The target is inosine-5'-monophosphate dehydrogenase from Pseudomonadota.

Target sequence: MKTVAEILREKANQSVVTVSPDASVFEAVRIMAERSIGAVVVVQGDEVLGMLTERDYARKIVLQDRSSRTTKVRDIMTDSVYYVGRADTREHCMAMMTERHFRHLPVIEDGKLIGLLSIGDLVKDVMSEQKFIIHELERYITGERG

Starting binder sequence: MSKMEKLLEEVKKIFLKNPMEALKKLKEVMKTSGEEGEKALKEMIEFIREQAEYYEKVLKTIQ

Modelled complex:
């Protein structure tokens, strides 16, 4: 089965976007908007502390009528972070996201953050594989009749 | 249920968990010449397209 390592290698530009726990929520959301991403990893030094998602912003800032400019990332971030390593499978990642109702998974290897996977990344990879298989079957049918 | 129909049902089950393994088994069906083999492959293509359409809809929702 396809692994996290293979999926990360196929993504364009692999830098992981991070923020400080002391940054404002406004700054974190601005970075998400500029980079067209739905989550950022919260780090201090080399340590992963949590994640902040657009879902966190909507639920913990907007619906609670708080100021994103004065609220710190640490105050609303998700600090119980599930993660995967390079050798974990695509199917394991999708199962975790489905069962635990989240859309992003940090990739951590030897204590180091090396990537971030979204449900969109995984779905795109499944679709690419399906398109490949359809193409192979069609080529066979066309060549058979050829 | 015919032998080919049973094979396709087995391959569809494999596909849902391991698409590349399913492709491997389908290559054995590809060795079956004639209209029965071609019909089986076309049926499998339609099955895969239905799965792909579902994922395409999901992808549009999360983007």
């Amino acid at each position: 089965m396809k692994t996290v390592a293979e999926i990360l290698r196929e993504k364009a530009n692999q830098s992981v976007v991070t923020v400080s726990p002391d940054a404002s929520v406004f700054e974190a959301v601005r970075i998400m908007a500029e980079r067209s991403i739905g989550a950022v990893v919260v780090v201090q030094g080399d340590e992963v502390l949590g994640m902040l998602t657009e879902r966190d912003y909507a639920r913990k800032i907007v619906l609670q009528d708080r100021s994103s400019r004065t609220t710190k990332v640490r105050d609303i971030m998700t600090d119980s972070v599930y993660y995967v390593g390079r050798a974990d499978t695509r199917e394991h990642c999708m199962a975790m996201m489905t069962e635990r109702h989240f859309r992003h998974l940090p990739v951590i290897e030897d204590g180091k953050l090396i990537g971030l996977l979204s449900i969109g990344d995984l779905v795109k990879d499944v679709m690419s594989e399906q398109k490949f298989i359809i193409h192979e079957l069609e080529r066979y049918i066309t060549g058979e009749r050829g | 249920m015919s032998k080919m129909e049973k094979l396709l049902e087995e391959v569809k089950k494999i596909f849902l968990k391991n698409p590349m393994e399913a492709l491997k088994k389908l290559k054995e069906v590809m060795k079956t010449s004639g209209e029965e083999g071609e019909k089986a492959l076309k049926e499998m293509i339609e099955f895969i397209r239905e799965q792909a359409e579902y994922y395409e809809k999901v992808l549009k929702t999360i983007q």

Every structure and every change in binding described here is a computational prediction, unconfirmed by measurement.

Trial 1 makes the mutations L41F, R49F, E56I and I62N in the starting binder, the parent until a variant surpasses it. On its third helix, Leu41 rests against target Tyr140 and Ile141, while Arg49 touches target Ile134 and forms a salt bridge with Glu138. Binder Glu56 and Ile62 meet target Met127 and Ile119, respectively. Swap in all four and the predicted binding is far weaker, with no reliable pose. Phenylalanine cannot keep the salt bridge and asparagine is a poor partner for isoleucine, so either may contribute.

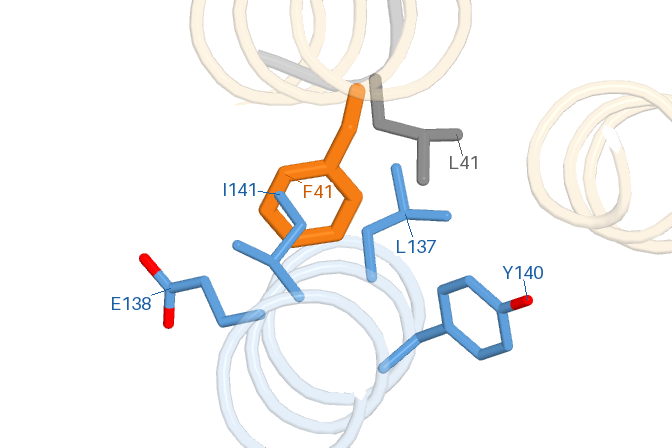
L41F, overlaid on the parent's pose near target Tyr140 and Ile141, with the old side chain gray, the new one orange and target residues blue. These views use one predicted model apiece and draw its polar contacts as dashes; only those that persist from model to model count as bonds in the text.

Trial 2 combines K17Y, N18I and E38N. Binder Lys17 grazes target Met1 and Glu91, and the loop residue Asn18 also meets Met1. Binder Glu38 lies against target Ile141 and pairs with Arg145. Predicted affinity comes out far behind the parent's, and the complex is too uncertain to read. Removing the charge at position 38 is one possible cost.

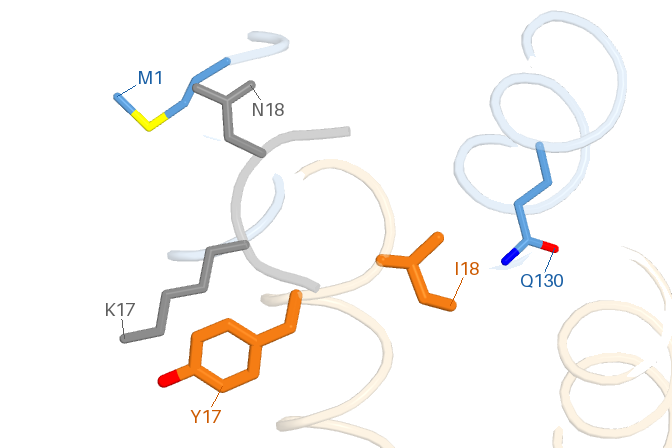
K17Y and N18I with target Met1 and Gln130.

Trial 3 introduces L23F, M30L, K42R and L59N. On the binder's second helix, Leu23 touches target Ile133, and Met30 touches target Leu137 and Tyr140, with a backbone hydrogen bond to the latter. Binder Lys42 meets target Ile141, while Leu59 covers target Val123, Lys124 and Met127. The computed annotation is roughly affinity-neutral, so the parent stays. Binder Phe23 adds target Glu136 and Leu137, Leu30 keeps only its packing against target Tyr140, and Arg42 still meets target Ile141. Binder Asn59 retains target Val123 and hydrogen-bonds to Arg103. The new contacts may simply offset the lost ones.

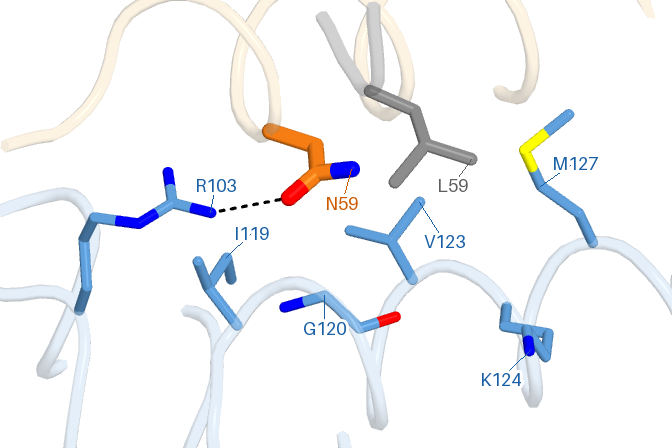
L59N with target Arg103, Val123, Lys124 and Met127.

Trial 4 tests N18H, K31E and M44E. Binder Asn18 sits against target Met1, Lys31 brushes target Tyr140, and Met44 contacts target Leu137. Per the model, the set probably impairs recognition severely, and no dependable pose emerges. A carboxylate beside the target's leucine could be costly, since burying a charge means stripping away its water.

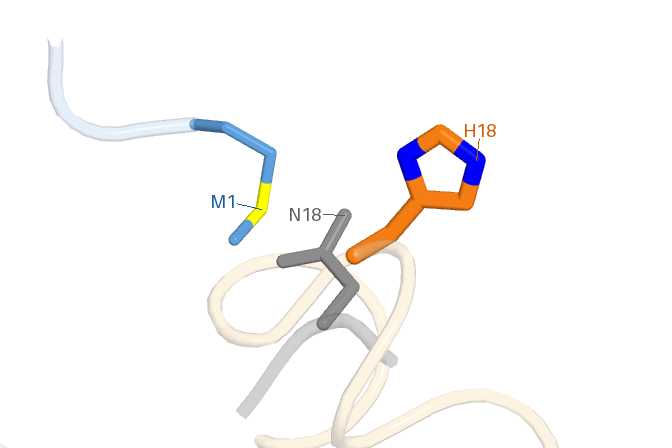
N18H, overlaid on the parent's pose beside target Met1.

Trial 5 brings M20A, Q51Y, A52V and L59M. Binder Met20 spans target Glu129, Phe132 and Ile133. Binder Gln51 skims target Gln130, to which Ala52 makes a backbone hydrogen bond, and Leu59 covers target Val123, Lys124 and Met127. The variant loses much of its predicted affinity. Binder Ala20 has no stable contact, Tyr51 still only skims target Gln130, Val52 meets target Gln130 and Lys131, and Met59 moves to target Gly120 and Val123. The packing lost at positions 20 and 59 plausibly outweighs any gain.

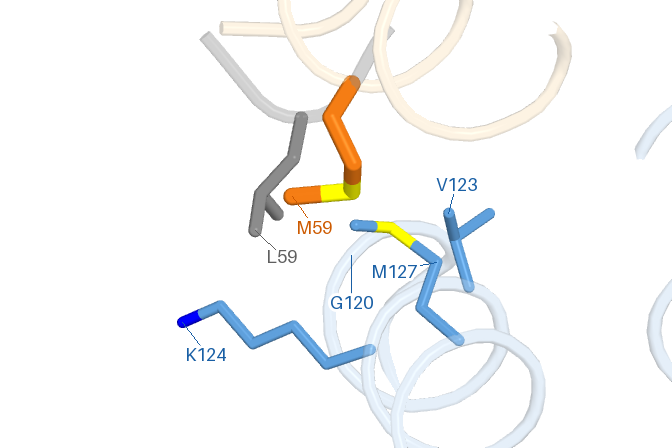
L59M with target Gly120, Val123, Lys124 and Met127.

Trial 6 makes K17L, K31M, I48V and Q51E. Binder Ile48 rests on target Gln130 and Ile134, while the other three residues only graze the target. With these swapped in, the binder is expected to be far weaker and has no trustworthy pose. Three substitutions alter surface charge, but the contacts do not explain the drop.

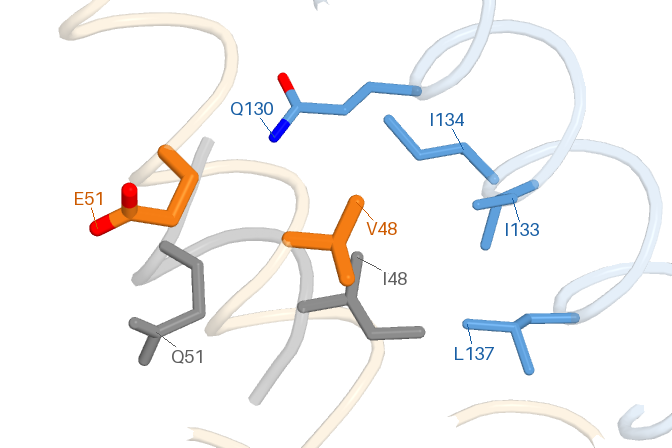
I48V and Q51E with target Gln130, Ile133 and Ile134.

Trial 7 combines A22G, G37R, L41I and A52L. Binder Ala22 and Gly37 have no lasting target contact, Leu41 touches target Tyr140 and Ile141, and Ala52 hydrogen-bonds to target Gln130 through the backbone. Computed affinity comes out ahead, and this variant becomes the parent with all four mutations. Binder Leu52 now reaches target Met127, Gln130 and Lys131, while Ile41 trades target Tyr140 for Leu137. Positions 22 and 37 stay off the interface. Leucine may fill space that alanine left open, though no variant isolates its effect.

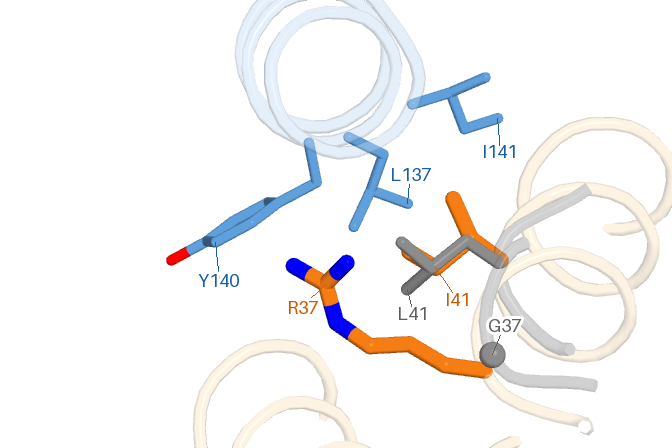
L41I and G37R with target Leu137, Tyr140 and Ile141.

Trial 8 introduces F15L, R37E, R49F and L52M. Binder Phe15, on the first helix, contacts target Gln130 and Ile133, and Arg37 has no regular partner. Binder Arg49 pairs with target Glu138, and Leu52 lies across target Met127, Gln130 and Lys131. The predicted annotation is strongly affinity-reducing, with no credible pose. As in trial 1, R49F removes a salt bridge, which makes it a suspect without proving the case.

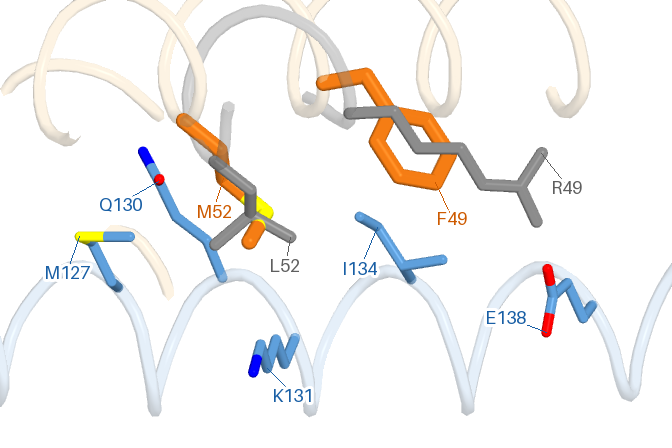
L52M and R49F with target Met127, Gln130, Lys131 and Glu138.

Trial 9 tests L26Q, R37V and E56D. Binder Leu26 sits against target Leu137, Glu56 sits against target Met127, and Arg37 is off the interface. The model suggests that these probably impair recognition. Binder Gln26 and Asp56 keep only faint contact with their partners, and Val37 finds none. A polar residue at 26 and a shorter one at 56 likely loosen the packing, despite a new salt bridge from binder Lys27 to target Glu136.

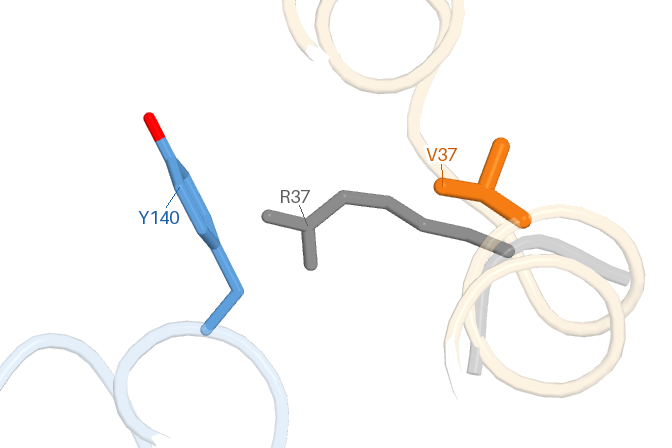
R37V with target Tyr140.

Trial 10 brings F15N, P19K and Y55F. Binder Phe15 touches target Gln130 and Ile133, Pro19 meets target Glu129, and Tyr55 covers target Val123, Val126 and Met127. The variant is predicted to lose a great deal of affinity, and its pose shifts. Binder Asn15 and Lys19 both engage target Glu91, but the lysine also nears the like-charged target Arg90. Binder Phe55 keeps only target Met127. The new polar bonds seem poor compensation as binder Phe15 disappears and Met20 and Leu23 leave target Ile133.

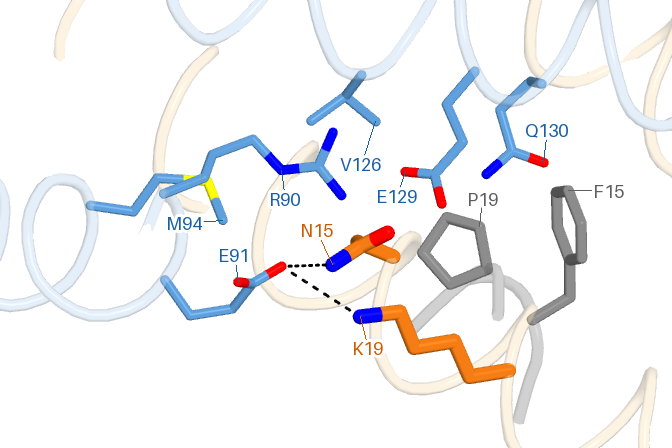
P19K and F15N with target Arg90, Glu91 and Glu129, the parent overlaid on the new pose.

Trial 11 makes F15Y, I48K and L52I. All three original residues touch target Gln130. Binder Phe15 also reaches target Ile133, Ile48 reaches target Ile134, and Leu52 reaches target Met127 and Lys131. Swap them in and the modelled binder ends up far weaker, with its placement unresolved. Lysine may be hard to accommodate at the largely nonpolar site around position 48.

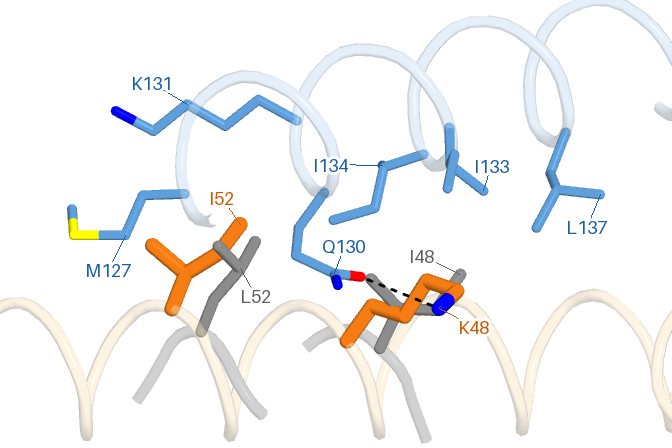
L52I and I48K with target Met127, Gln130, Lys131 and Ile134.

Trial 12 combines N18I, R37K, E38F and I62R. Binder Asn18, Glu38 and Ile62 contact target Met1, Ile141 and Ile119, respectively, while Arg37 has no partner. Expected affinity falls well behind the parent's, and no convincing pose appears. Arginine could be a poor match for target Ile119, although N18I also featured in the loss in trial 2.

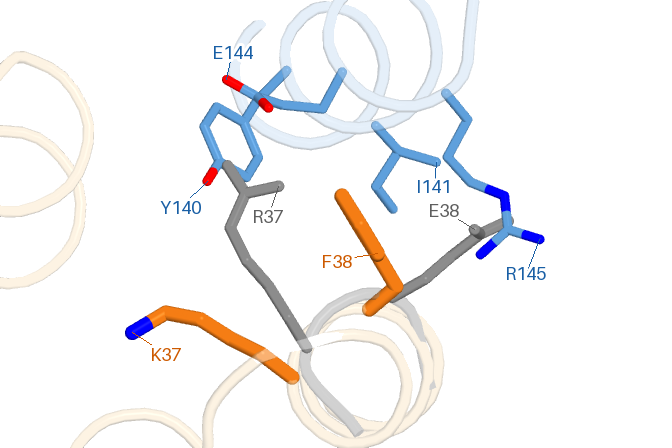
E38F and R37K with target Tyr140, Ile141 and Arg145.

Trial 13 introduces L26Q, R37E and I45V. Binder Leu26 and Ile45 both touch target Leu137, Ile45 also meets target Glu138, and Arg37 stays clear. The computed annotation is sharply affinity-reducing, and the pose is uncertain. Thinning the nonpolar cover of target Leu137 from two helices at once may explain a larger drop than in trial 9.

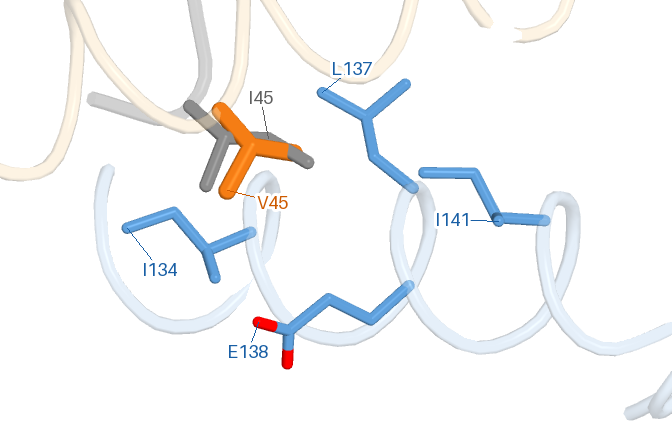
I45V with target Ile134, Leu137, Glu138 and Ile141.

Trial 14 tests P19F, L26M and I48V. Binder Pro19 begins the second helix against target Glu129, Leu26 touches target Leu137, and Ile48 meets target Gln130 and Ile134. Per the model, recognition probably suffers badly, leaving no reliable pose. Proline suits the start of a helix, so a bulky replacement may disturb the local shape.

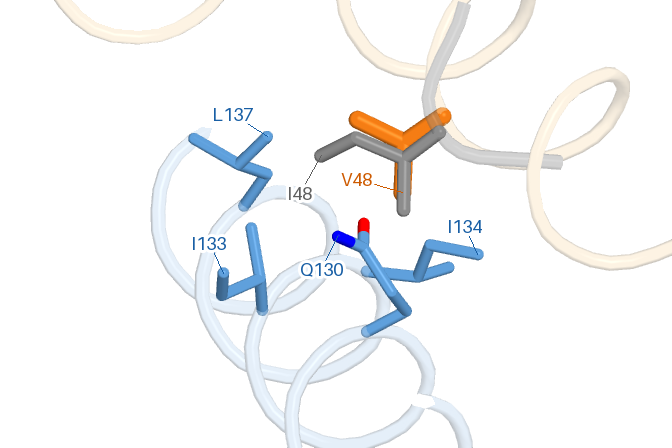
I48V with target Gln130, Ile133, Ile134 and Leu137.

Trial 15 brings N18D, I48V and Y55S. Binder Asn18 meets target Met1, Ile48 touches target Gln130 and Ile134, and Tyr55 covers target Val123, Val126 and Met127. The variant gains predicted affinity and becomes the parent, carrying all three forward. Binder Asp18 keeps target Met1, and Val48 adds target Ile133. Binder Ser55 gives up both target valines but retains Met127 and hydrogen-bonds to Gln130, while Met20 regains target Phe132. Smaller side chains may let the helices settle together. I48V also appeared in the losses in trials 6 and 14, so the accompanying changes evidently matter.

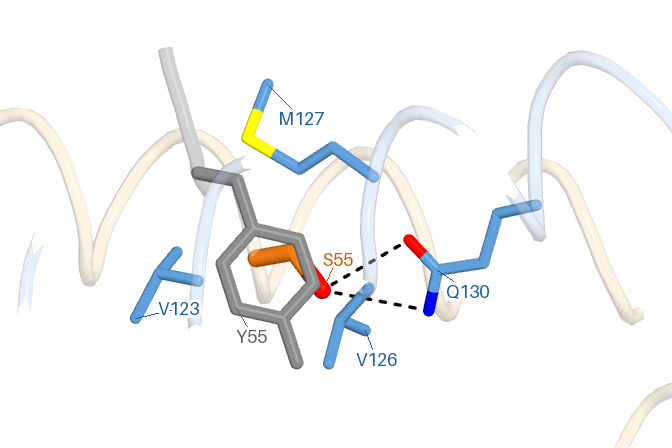
Y55S with target Val123, Val126, Met127 and Gln130.

Trial 16 makes P19E, E38F, R49Y and L59V. Binder Pro19 meets target Glu129, Glu38 meets target Ile141, Arg49 touches target Ile134 and pairs with Glu138, and Leu59 covers target Val123, Lys124 and Met127. Swapping these in gives a weaker binder in the prediction, with a shifted pose. Binder Glu19 has no stable contact, perhaps repelled by target Glu129, while Phe38 keeps target Ile141. Binder Tyr49 reduces the salt bridge to a hydrogen bond and Val59 loses target Met127, both plausible costs.

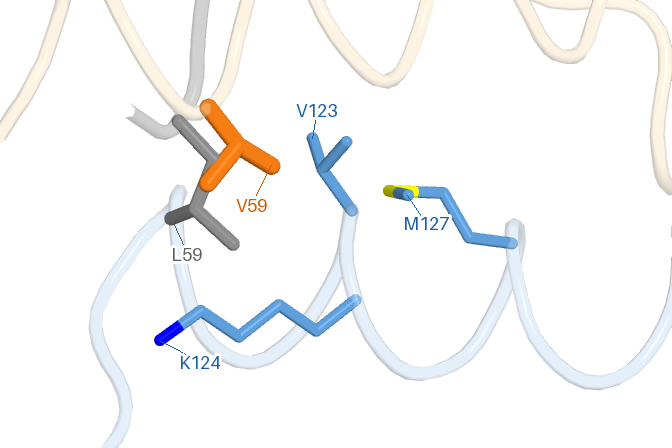
L59V with target Val123, Lys124 and Met127, the parent overlaid on the new pose.

Trial 17 combines P19I, K42R, L52Y and L59I. Binder Pro19 touches target Glu129 and Lys42 touches target Ile141. Binder Leu52 and Leu59 share target Met127, the former also reaching Gln130 and Lys131, the latter Val123 and Lys124. Predicted affinity comes out far behind, and the pose moves. Binder Ile19 turns to target Gln130, Arg42 approaches the like-charged target Arg145, Tyr52 loses target Lys131, and Ile59 adds target Gly120. Binder Phe15, Asp18 and Met20 each lose a contact, as in trial 16, suggesting that Pro19 helps seat this region.

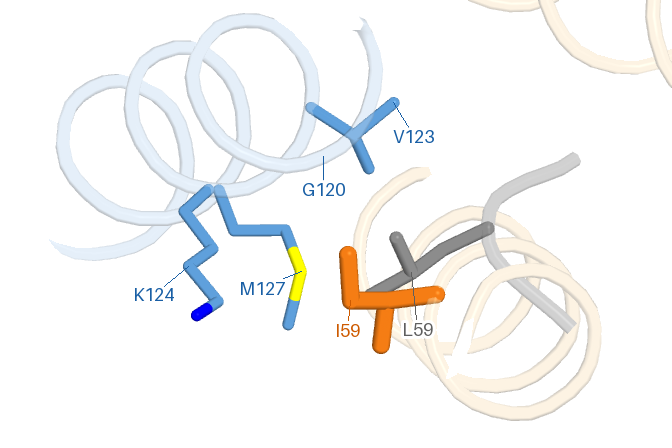
L59I with target Gly120, Val123, Lys124 and Met127.

The best design is the trial 15 variant, carrying N18D, A22G, G37R, L41I, I48V, A52L and Y55S. It is predicted to bind far better than the start, with a confidently modelled interface.

Final binder sequence: MSKMEKLLEEVKKIFLKDPMEGLKKLKEVMKTSGEEREKAIKEMIEFVREQLEYSEKVLKTIQ

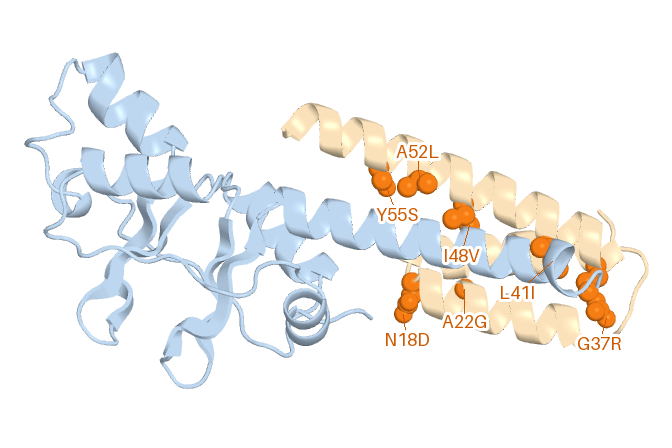
The final complex, with the target pale blue, the binder pale orange and side chains that differ from the start as orange spheres.

The predictions favor a mostly nonpolar binder face along the target's helical stretch from Ile119 to Ile141. Binder Phe15, Met20 and Val48 cover target Ile133, while Leu23, Leu26, Ile41 and Ile45 gather around target Leu137. Binder Leu52 and Leu59 flank target Met127, and Ile62 meets target Ile119. Polar groups appear most useful where they have a partner, as with binder Arg49 at target Glu138 and the small Ser55 at target Gln130.

The predictions also favor keeping proline at binder position 19 and a long hydrophobic side chain at 20. They argue against charges at 44, 48 or 62, polar residues at 15 or 26, and aromatic replacements for binder Arg49. Because every trial changes several residues together, these preferences remain inferences from combinations.